# Tuning a helical minibinder against MraZ

The target is the transcriptional regulator MraZ from Sphingobacteriaceae: MTHLLGEFDCKLDAKGRLMVPAALKKQLPDVEREGLVINRGFEKNLVIYPKNVWDKIVAKLSELNVYDEENRKFIRAFTRGATELTLDAAGRVLLPKSLTEYAGIGSDIMLACQLDRIEVWDKSAYEDTLDGTPANFAALAQKVMVDKKGGVDGI

The starting design is a 64-residue minibinder: SELSPEERARRAAERKPMRLLIFLMMRDLWNEYERQGGKGPNAPEIMRLLSILNARFVQLVMAE

Co-folded model of the target and the binder:
Amino acid sequence: MTHLLGEFDCKLDAKGRLMVPAALKKQLPDVEREGLVINRGFEKNLVIYPKNVWDKIVAKLSELNVYDEENRKFIRAFTRGATELTLDAAGRVLLPKSLTEYAGIGSDIMLACQLDRIEVWDKSAYEDTLDGTPANFAALAQKVMVDKKGGVDGI
Amino acid sequence: SELSPEERARRAAERKPMRLLIFLMMRDLWNEYERQGGKGPNAPEIMRLLSILNARFVQLVMAE
């Protein structure tokens, strides 16, 4: 199984359409038949999933402990607002305006492949993330989760 | 230094699929972000870590 590769400069046209780069489309052999799903990212960005990837995510989320109310609340937040994208004959997709507004996306877009999904960024915002100091994620997770100590003991 | 059967079972249970561990980390980080109203001192770092964990979560889903 191969991961999606590449970063692609793209433009959003006046109607909010994005041309899917040919090199990316080659990595998505079922995209014309099955389409894509776009949702809000956790950062000020969007995330595109191939339809089969999204469907498998949803299937796996439904297998998790749904009896825990916090799990159900997070799963609902994670999946809410996901929108199906269909390629037109020219290979373009229409990005919902509510999503491009959420992500602060103007006309210049960066598509950044991250494993099995594609992040969608306003290009200048993406470049700003590259200039920042790398985070120490182990320290951050420990710092953030100290106030929630008493959850999973013995791990 | 032999482990009891109960300790062996506990350690096996603690090796739950990495996918579940990442999901629980994402949930807890998201709950903390929400508790702070999105304005806590580490909110940008929480959101970035959530994004990284989401990518890993999806990778693990697809590996199964």

The site centres on the target's aromatic F42, F74 and F78. One flank offers I57 and L61 beside the lysines K56 and K60, and another offers hydrophobic F137, L140, V144 and M145. The target's acidic E43, D68, E70 and E119 supply polar partners. The binder meets this surface with two helices.

All structures and binding outcomes here are computed predictions, and nothing has been measured. Each candidate is made from, and compared with, the best design so far, called the template. Mutations are always in the binder.

## 1. R27A and N54K

Which better describes the R27A, N54K candidate: a stronger predicted binder than the template, or a weaker one?

A far weaker one. In helix 1, R27 forms a salt bridge with target D68 and a hydrogen bond with N71. In helix 2, N54 lies against target F42 and F78 and hydrogen-bonds to Y49. Alanine cannot make arginine's polar contacts, but the candidate has no reliable modelled placement, and neither mutation can be blamed alone. The starting design remains the template.

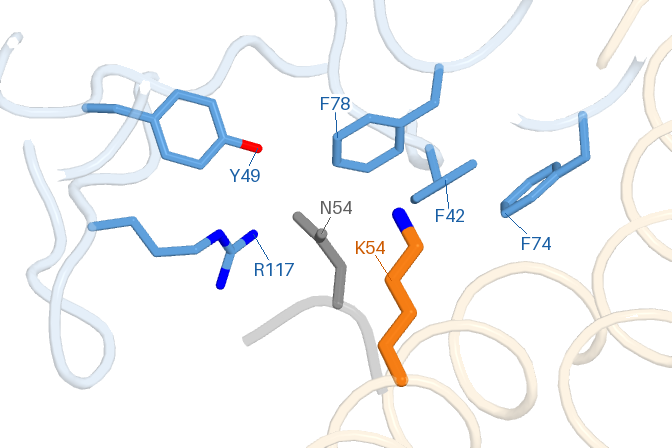
N54K overlaid on the template's pose near target F42, Y49 and F78, with the old side chain gray, the new one orange and target residues blue. Here and below, any dashes link polar atoms that lie close in one sampled model; the description keeps to bonds found in a majority of the models.

## 2. M47Y and V61L

Is M47Y with V61L an upgrade over the template for predicted binding?

No, it is a large downgrade, and both are dropped. In helix 2, M47 touches target F42, while V61 sits against target K56, I57 and K60. No dependable complex emerges for the candidate. Both replacements add bulk, so crowding at either spot is plausible.

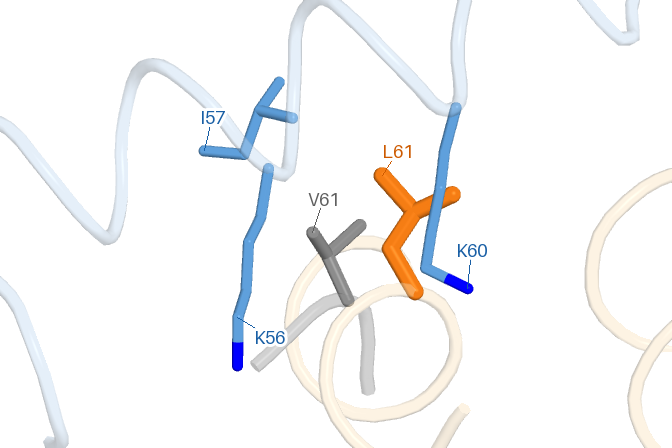
V61L beside target K56, I57 and K60.

## 3. F57W

Is F57W expected to leave the target bound more firmly than the template does?

Yes, more firmly. F57, in helix 2, rests on target L61, whereas tryptophan reaches I57 and K60 as well. Its larger ring system probably covers more of this patch, including the lysine's hydrocarbon stem. Elsewhere, binder D28 gains a salt bridge to target K148, while binder F23 and V61 lose touch with target L61 and I57, respectively. F57W enters the template.

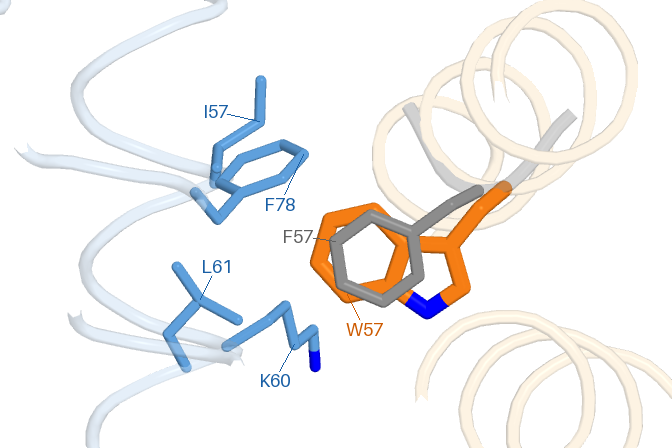
F57W among target I57, K60, L61 and F78.

## 4. M25Y

Does M25Y compromise predicted recognition of the target?

Yes, severely. M25, in helix 1, lies against target M145, and the tyrosine version cannot be placed with confidence. A flexible, nonpolar chain may fit here in a way that a rigid ring with a hydroxyl cannot. The template keeps M25.

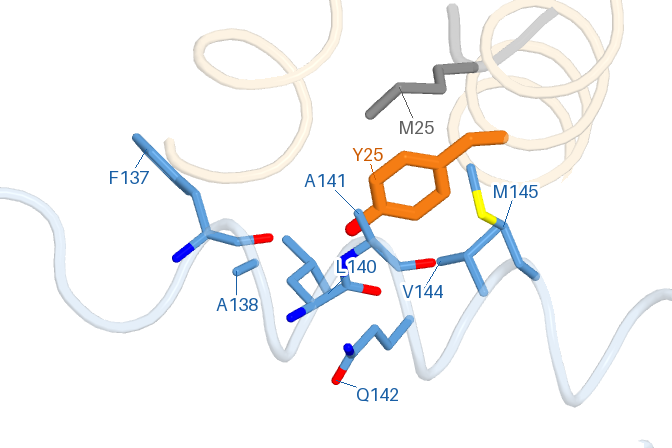
M25Y overlaid on the template's pose near target A141, V144 and M145.

## 5. S51V

How does S51V rate in the prediction: better binder, worse binder, or equivalent?

A much worse binder. S51, in helix 2, touches target E43 and hydrogen-bonds to E119. Valine meets target F137 instead, and the binder shifts, separating its M26 from target F42 and its D28 from target K148. A branched, nonpolar group seems poorly suited to the space beside these glutamates. S51 stays.

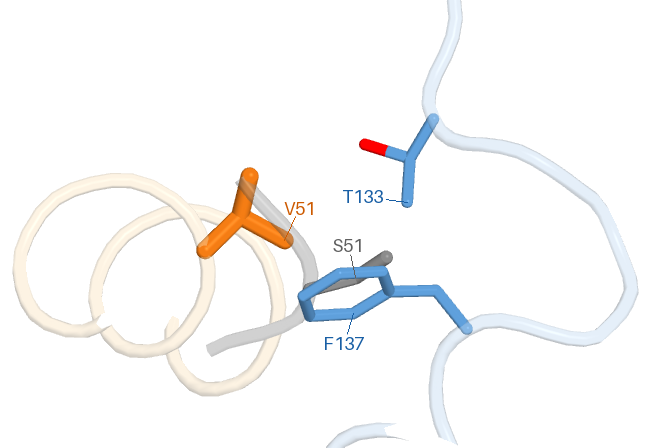
S51V near target T133 and F137, with the old binder overlaid on the new pose.

## 6. R27H and R48M

Is the R27H, R48M candidate modelled as a stronger binder than the template, or a weaker one?

A far weaker one, so the template stands. There, R27 forms salt bridges with target D68 and E70, and R48 in helix 2 lies along target E43 and F137. The candidate finds no convincing arrangement. Removing positive charges that face acidic residues could explain this, though the mutations' effects cannot be separated.

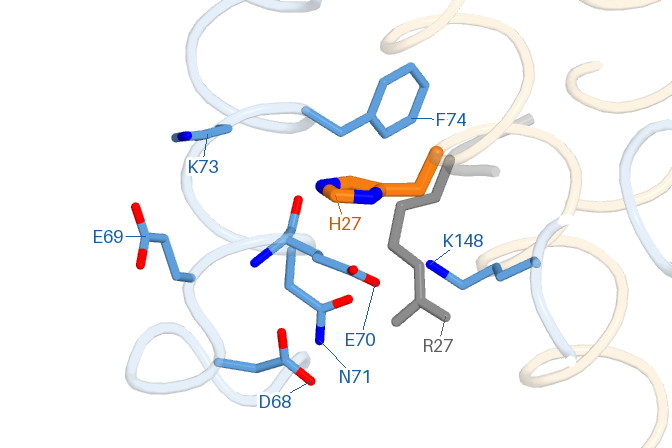
R27H overlaid on the template's pose near target D68, E70, N71 and F74.

## 7. R48Y and Q59L

Is R48Y with Q59L a predicted upgrade for binding?

No, it is a downgrade. Tyrosine 48 keeps the contact with target F137 but trades E43 for T133. Leucine 59, further along helix 2, still touches target L115 but loses glutamine's hydrogen bond to H3. Binder N31 gains hydrogen bonds to target E70, while the salt bridges from binder R27 to E70 and binder D28 to K148 disappear. The polar losses may outweigh the gains, and neither mutation is kept.

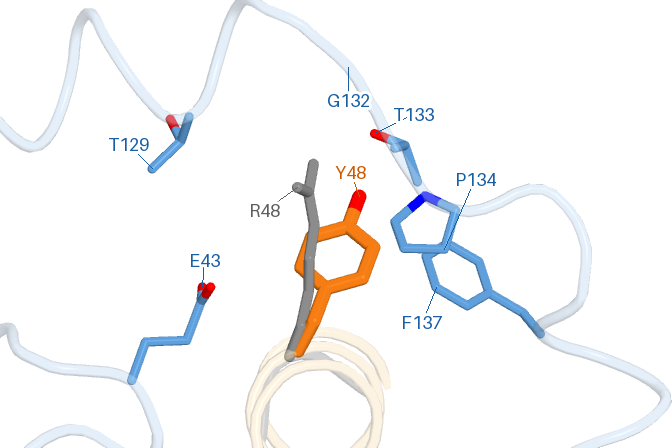
R48Y near target E43, T133 and F137.

## 8. S51L and M62Y

Do S51L and M62Y leave the target bound more firmly in the prediction?

No, far less firmly, and both are discarded. S51 faces target E43 and E119, while M62, at the end of helix 2, nestles among target M1, V53, K56 and D116. The new contacts are too uncertain to read. Leucine may repeat valine's mismatch at position 51, but the tyrosine could also contribute.

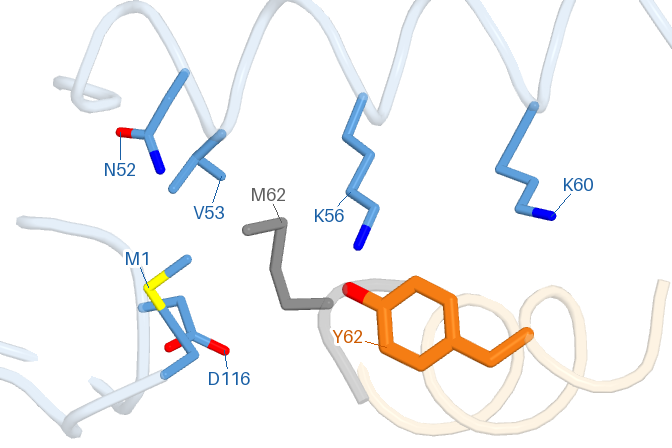
M62Y overlaid on the template's pose near target M1, V53, K56 and D116.

## 9. M25W and R27N

Are M25W and R27N expected to compromise recognition?

Yes, badly. The template uses M25 against target M145 and R27 against target D68, E70, N71 and F74, whereas the candidate yields no trustworthy complex. Tryptophan may be too bulky, as tyrosine seems to be, and short, neutral asparagine cannot form salt bridges. Either could matter, and the template is unchanged.

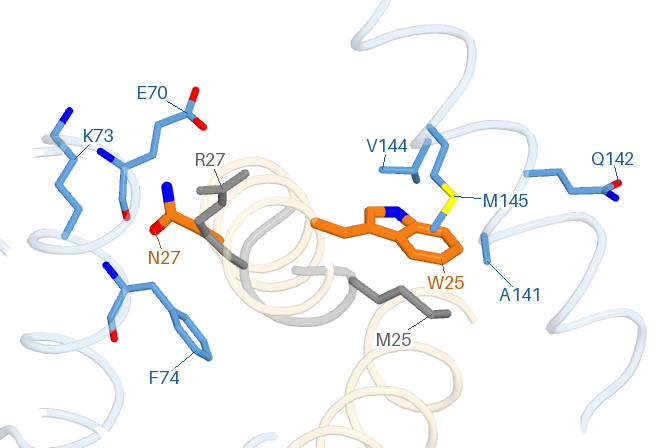
R27N and M25W overlaid on the template's pose near target E70, F74, V144 and M145.

## 10. L29F and M47E

Does L29F with M47E give a better, worse or equivalent predicted binder?

A far worse one. L29, in helix 1, contacts target V144, and M47 contacts target F42. The candidate's position on the target is unresolved. Phenylalanine might crowd the first contact, while glutamate would put a charge beside an aromatic ring and near target E43. Neither is carried forward.

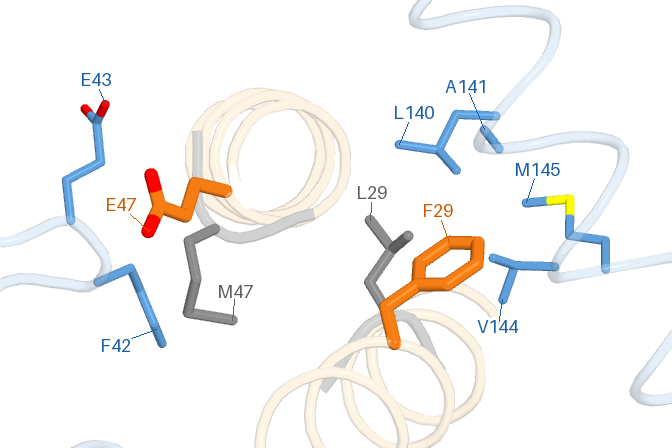
L29F and M47E overlaid on the template's pose near target F42, E43 and V144.

## 11. R27A and D28A

Which better describes the R27A, D28A candidate: stronger than the template, or weaker?

Neither; it is predicted to bind about equally, and the template stays. Alanine 27 retains only the contact with target F74. Alanine 28 merely grazes target V144, M145 and K148, giving up the salt bridge to K148 but also removing a negative charge near target E70.

Candidates 1, 6 and 9 all replace R27 while leaving D28. One inference is that arginine partly serves to offset its acidic neighbour, although each of those candidates carries another mutation that could explain its result.

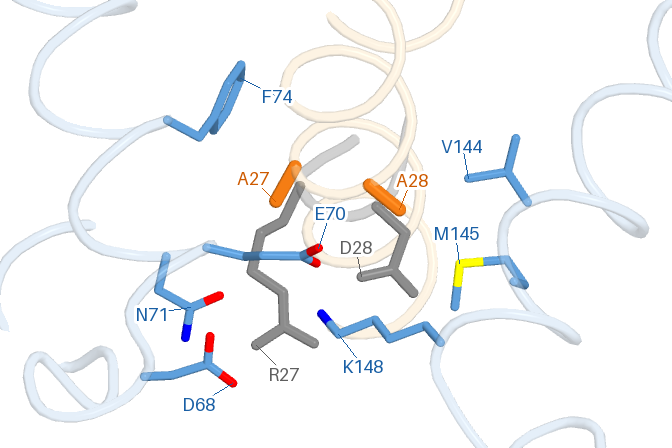
R27A and D28A near target D68, E70, F74 and K148.

## 12. M26W

Is M26W an upgrade for computed binding?

No, it is a steep downgrade. M26 extends from helix 1 to target F42 and F74, and with tryptophan no credible binding geometry appears. Methionine can bend around aromatic rings, whereas a broad, rigid indole probably lacks room. M26 is retained.

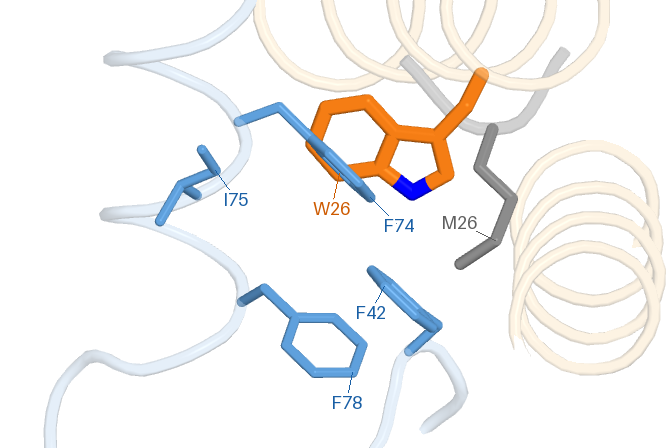
M26W overlaid on the template's pose among target F42, F74, I75 and F78.

## 13. S51D

Would S51D be expected to hold the target more firmly than the template does?

No, less firmly. Aspartate gains a salt bridge to target R117, but replaces serine's hydrogen bond with a negative charge close to target E43 and E119. Binder E32 and V58 also lose contact with target V144 and R117, respectively. Repulsion likely outweighs the new ion pair, and serine remains.

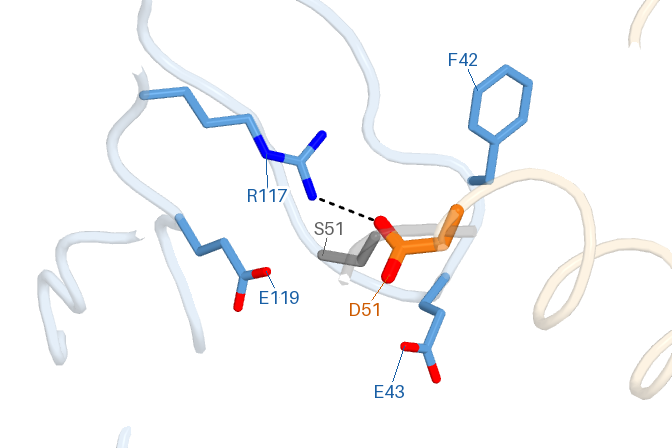
S51D near target E43, R117 and E119.

## 14. L50N

Does L50N compromise modelled recognition of the target?

Yes, greatly. L50, in helix 2, presses against target F42, while the asparagine candidate has no well-defined placement. The side chains are similar in size, which points to polarity as the likely problem beside the aromatic ring. L50 stays in the template.

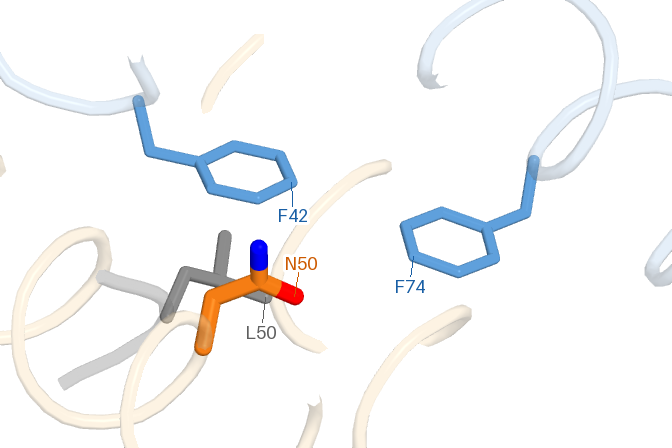
L50N overlaid on the template's pose beside target F42 and F74.

## 15. W30L and S51I

Is the W30L, S51I candidate predicted to be a better binder, a worse binder, or equivalent?

A much worse binder, and it is set aside. W30, in helix 1, spans target F42, F74 and A77, a surface that leucine would probably cover less fully. Isoleucine again puts a larger nonpolar group where S51 meets the target's glutamates. With paired mutations and no reliable structure, the cause stays open.

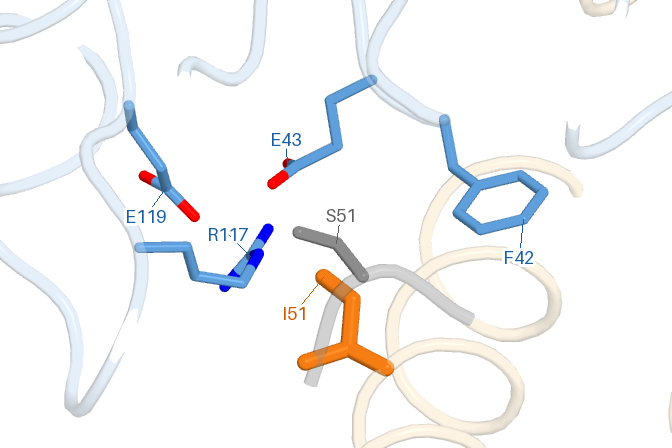
S51I overlaid on the template's pose near target F42, E43, R117 and E119.

## 16. L24Q and N54K

Do L24Q and N54K make a stronger predicted binder than the template, or a weaker one?

A stronger one, and both join the template. L24, in helix 1, has no consistent target contact, but glutamine hydrogen-bonds to the backbone of target G151 and touches V152 and I155. Lysine 54 preserves asparagine's contacts with target F42, F78 and Y49, its long stem plausibly suiting the rings while its amine makes the hydrogen bond.

Nearby, binder M26 trades target F42 for F78, binder L50 gains F74, and binder S51 loses its hydrogen bond to E119. The new loop contacts are an appealing explanation, but neither mutation is tested alone. N54K also appears in candidate 1, so a poor result for a pair need not condemn both members.

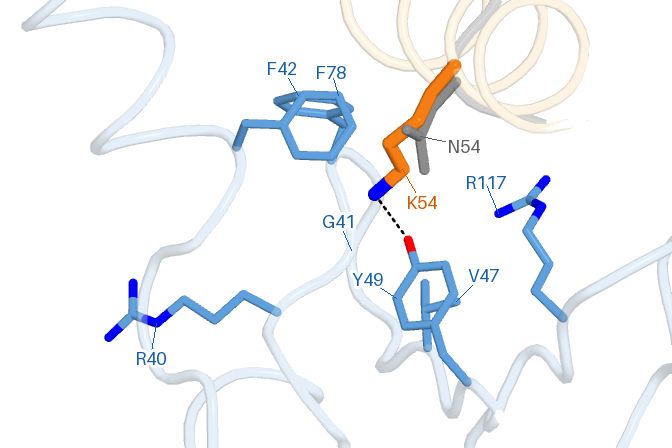
N54K among target F42, Y49, F78 and R117.

## 17. R19M and L50I

Is R19M with L50I an upgrade for predicted binding?

No, it is a sideways move, and the template stands. Methionine 19, in helix 1, still touches target K60, shedding both arginine's repulsion with that lysine and its salt bridge to target E63. These changes may cancel. Isoleucine 50 keeps leucine's contacts with target F42 and F74, consistent with a need for nonpolar character there.

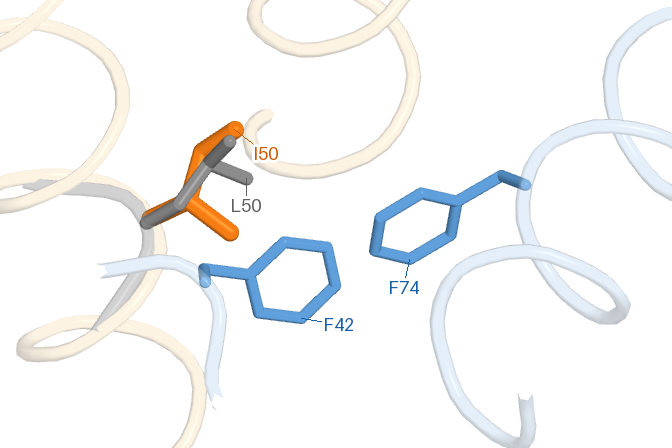
L50I beside target F42 and F74.

## What the target favors

The best design overall is candidate 16, which carries L24Q, N54K and F57W and is predicted to bind far better than the start, in a confidently modelled complex.

Its sequence is: SELSPEERARRAAERKPMRLLIFQMMRDLWNEYERQGGKGPNAPEIMRLLSILKARWVQLVMAE

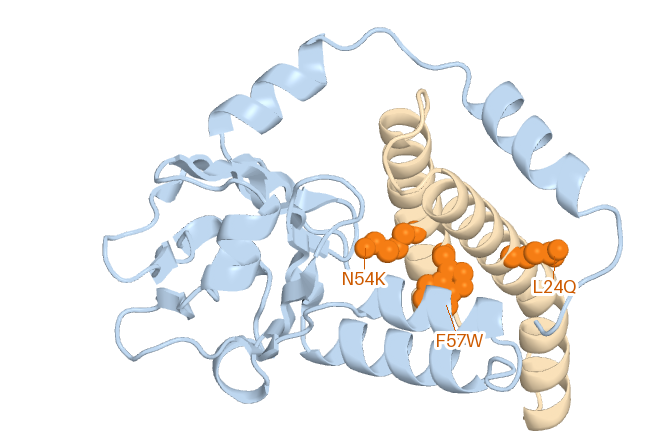
The final complex, with the target pale blue, the binder pale orange and the side chains changed by L24Q, N54K and F57W as orange spheres.

The predictions favor a hydrophobic core of binder M26, W30, M47 and L50 against the target's phenylalanines, with binder M25 and L29 covering target M145 and V144. Flexible methionine is preferred to large rings at positions 25 and 26, and position 50 accepts leucine or isoleucine but not asparagine. Extra aromatic surface pays at position 57. Glutamine 24, reaching the target's loop, and lysine 54, reaching target Y49, are favored as a pair.

Position 51 does best as a small, neutral serine, so larger hydrophobic groups and negative charge are best avoided there. The salt bridges of binder R27 and D28 appear dispensable when both residues go together, whereas every candidate that removes R27 and leaves D28 near target E70 is predicted to fare poorly, albeit always with a second mutation.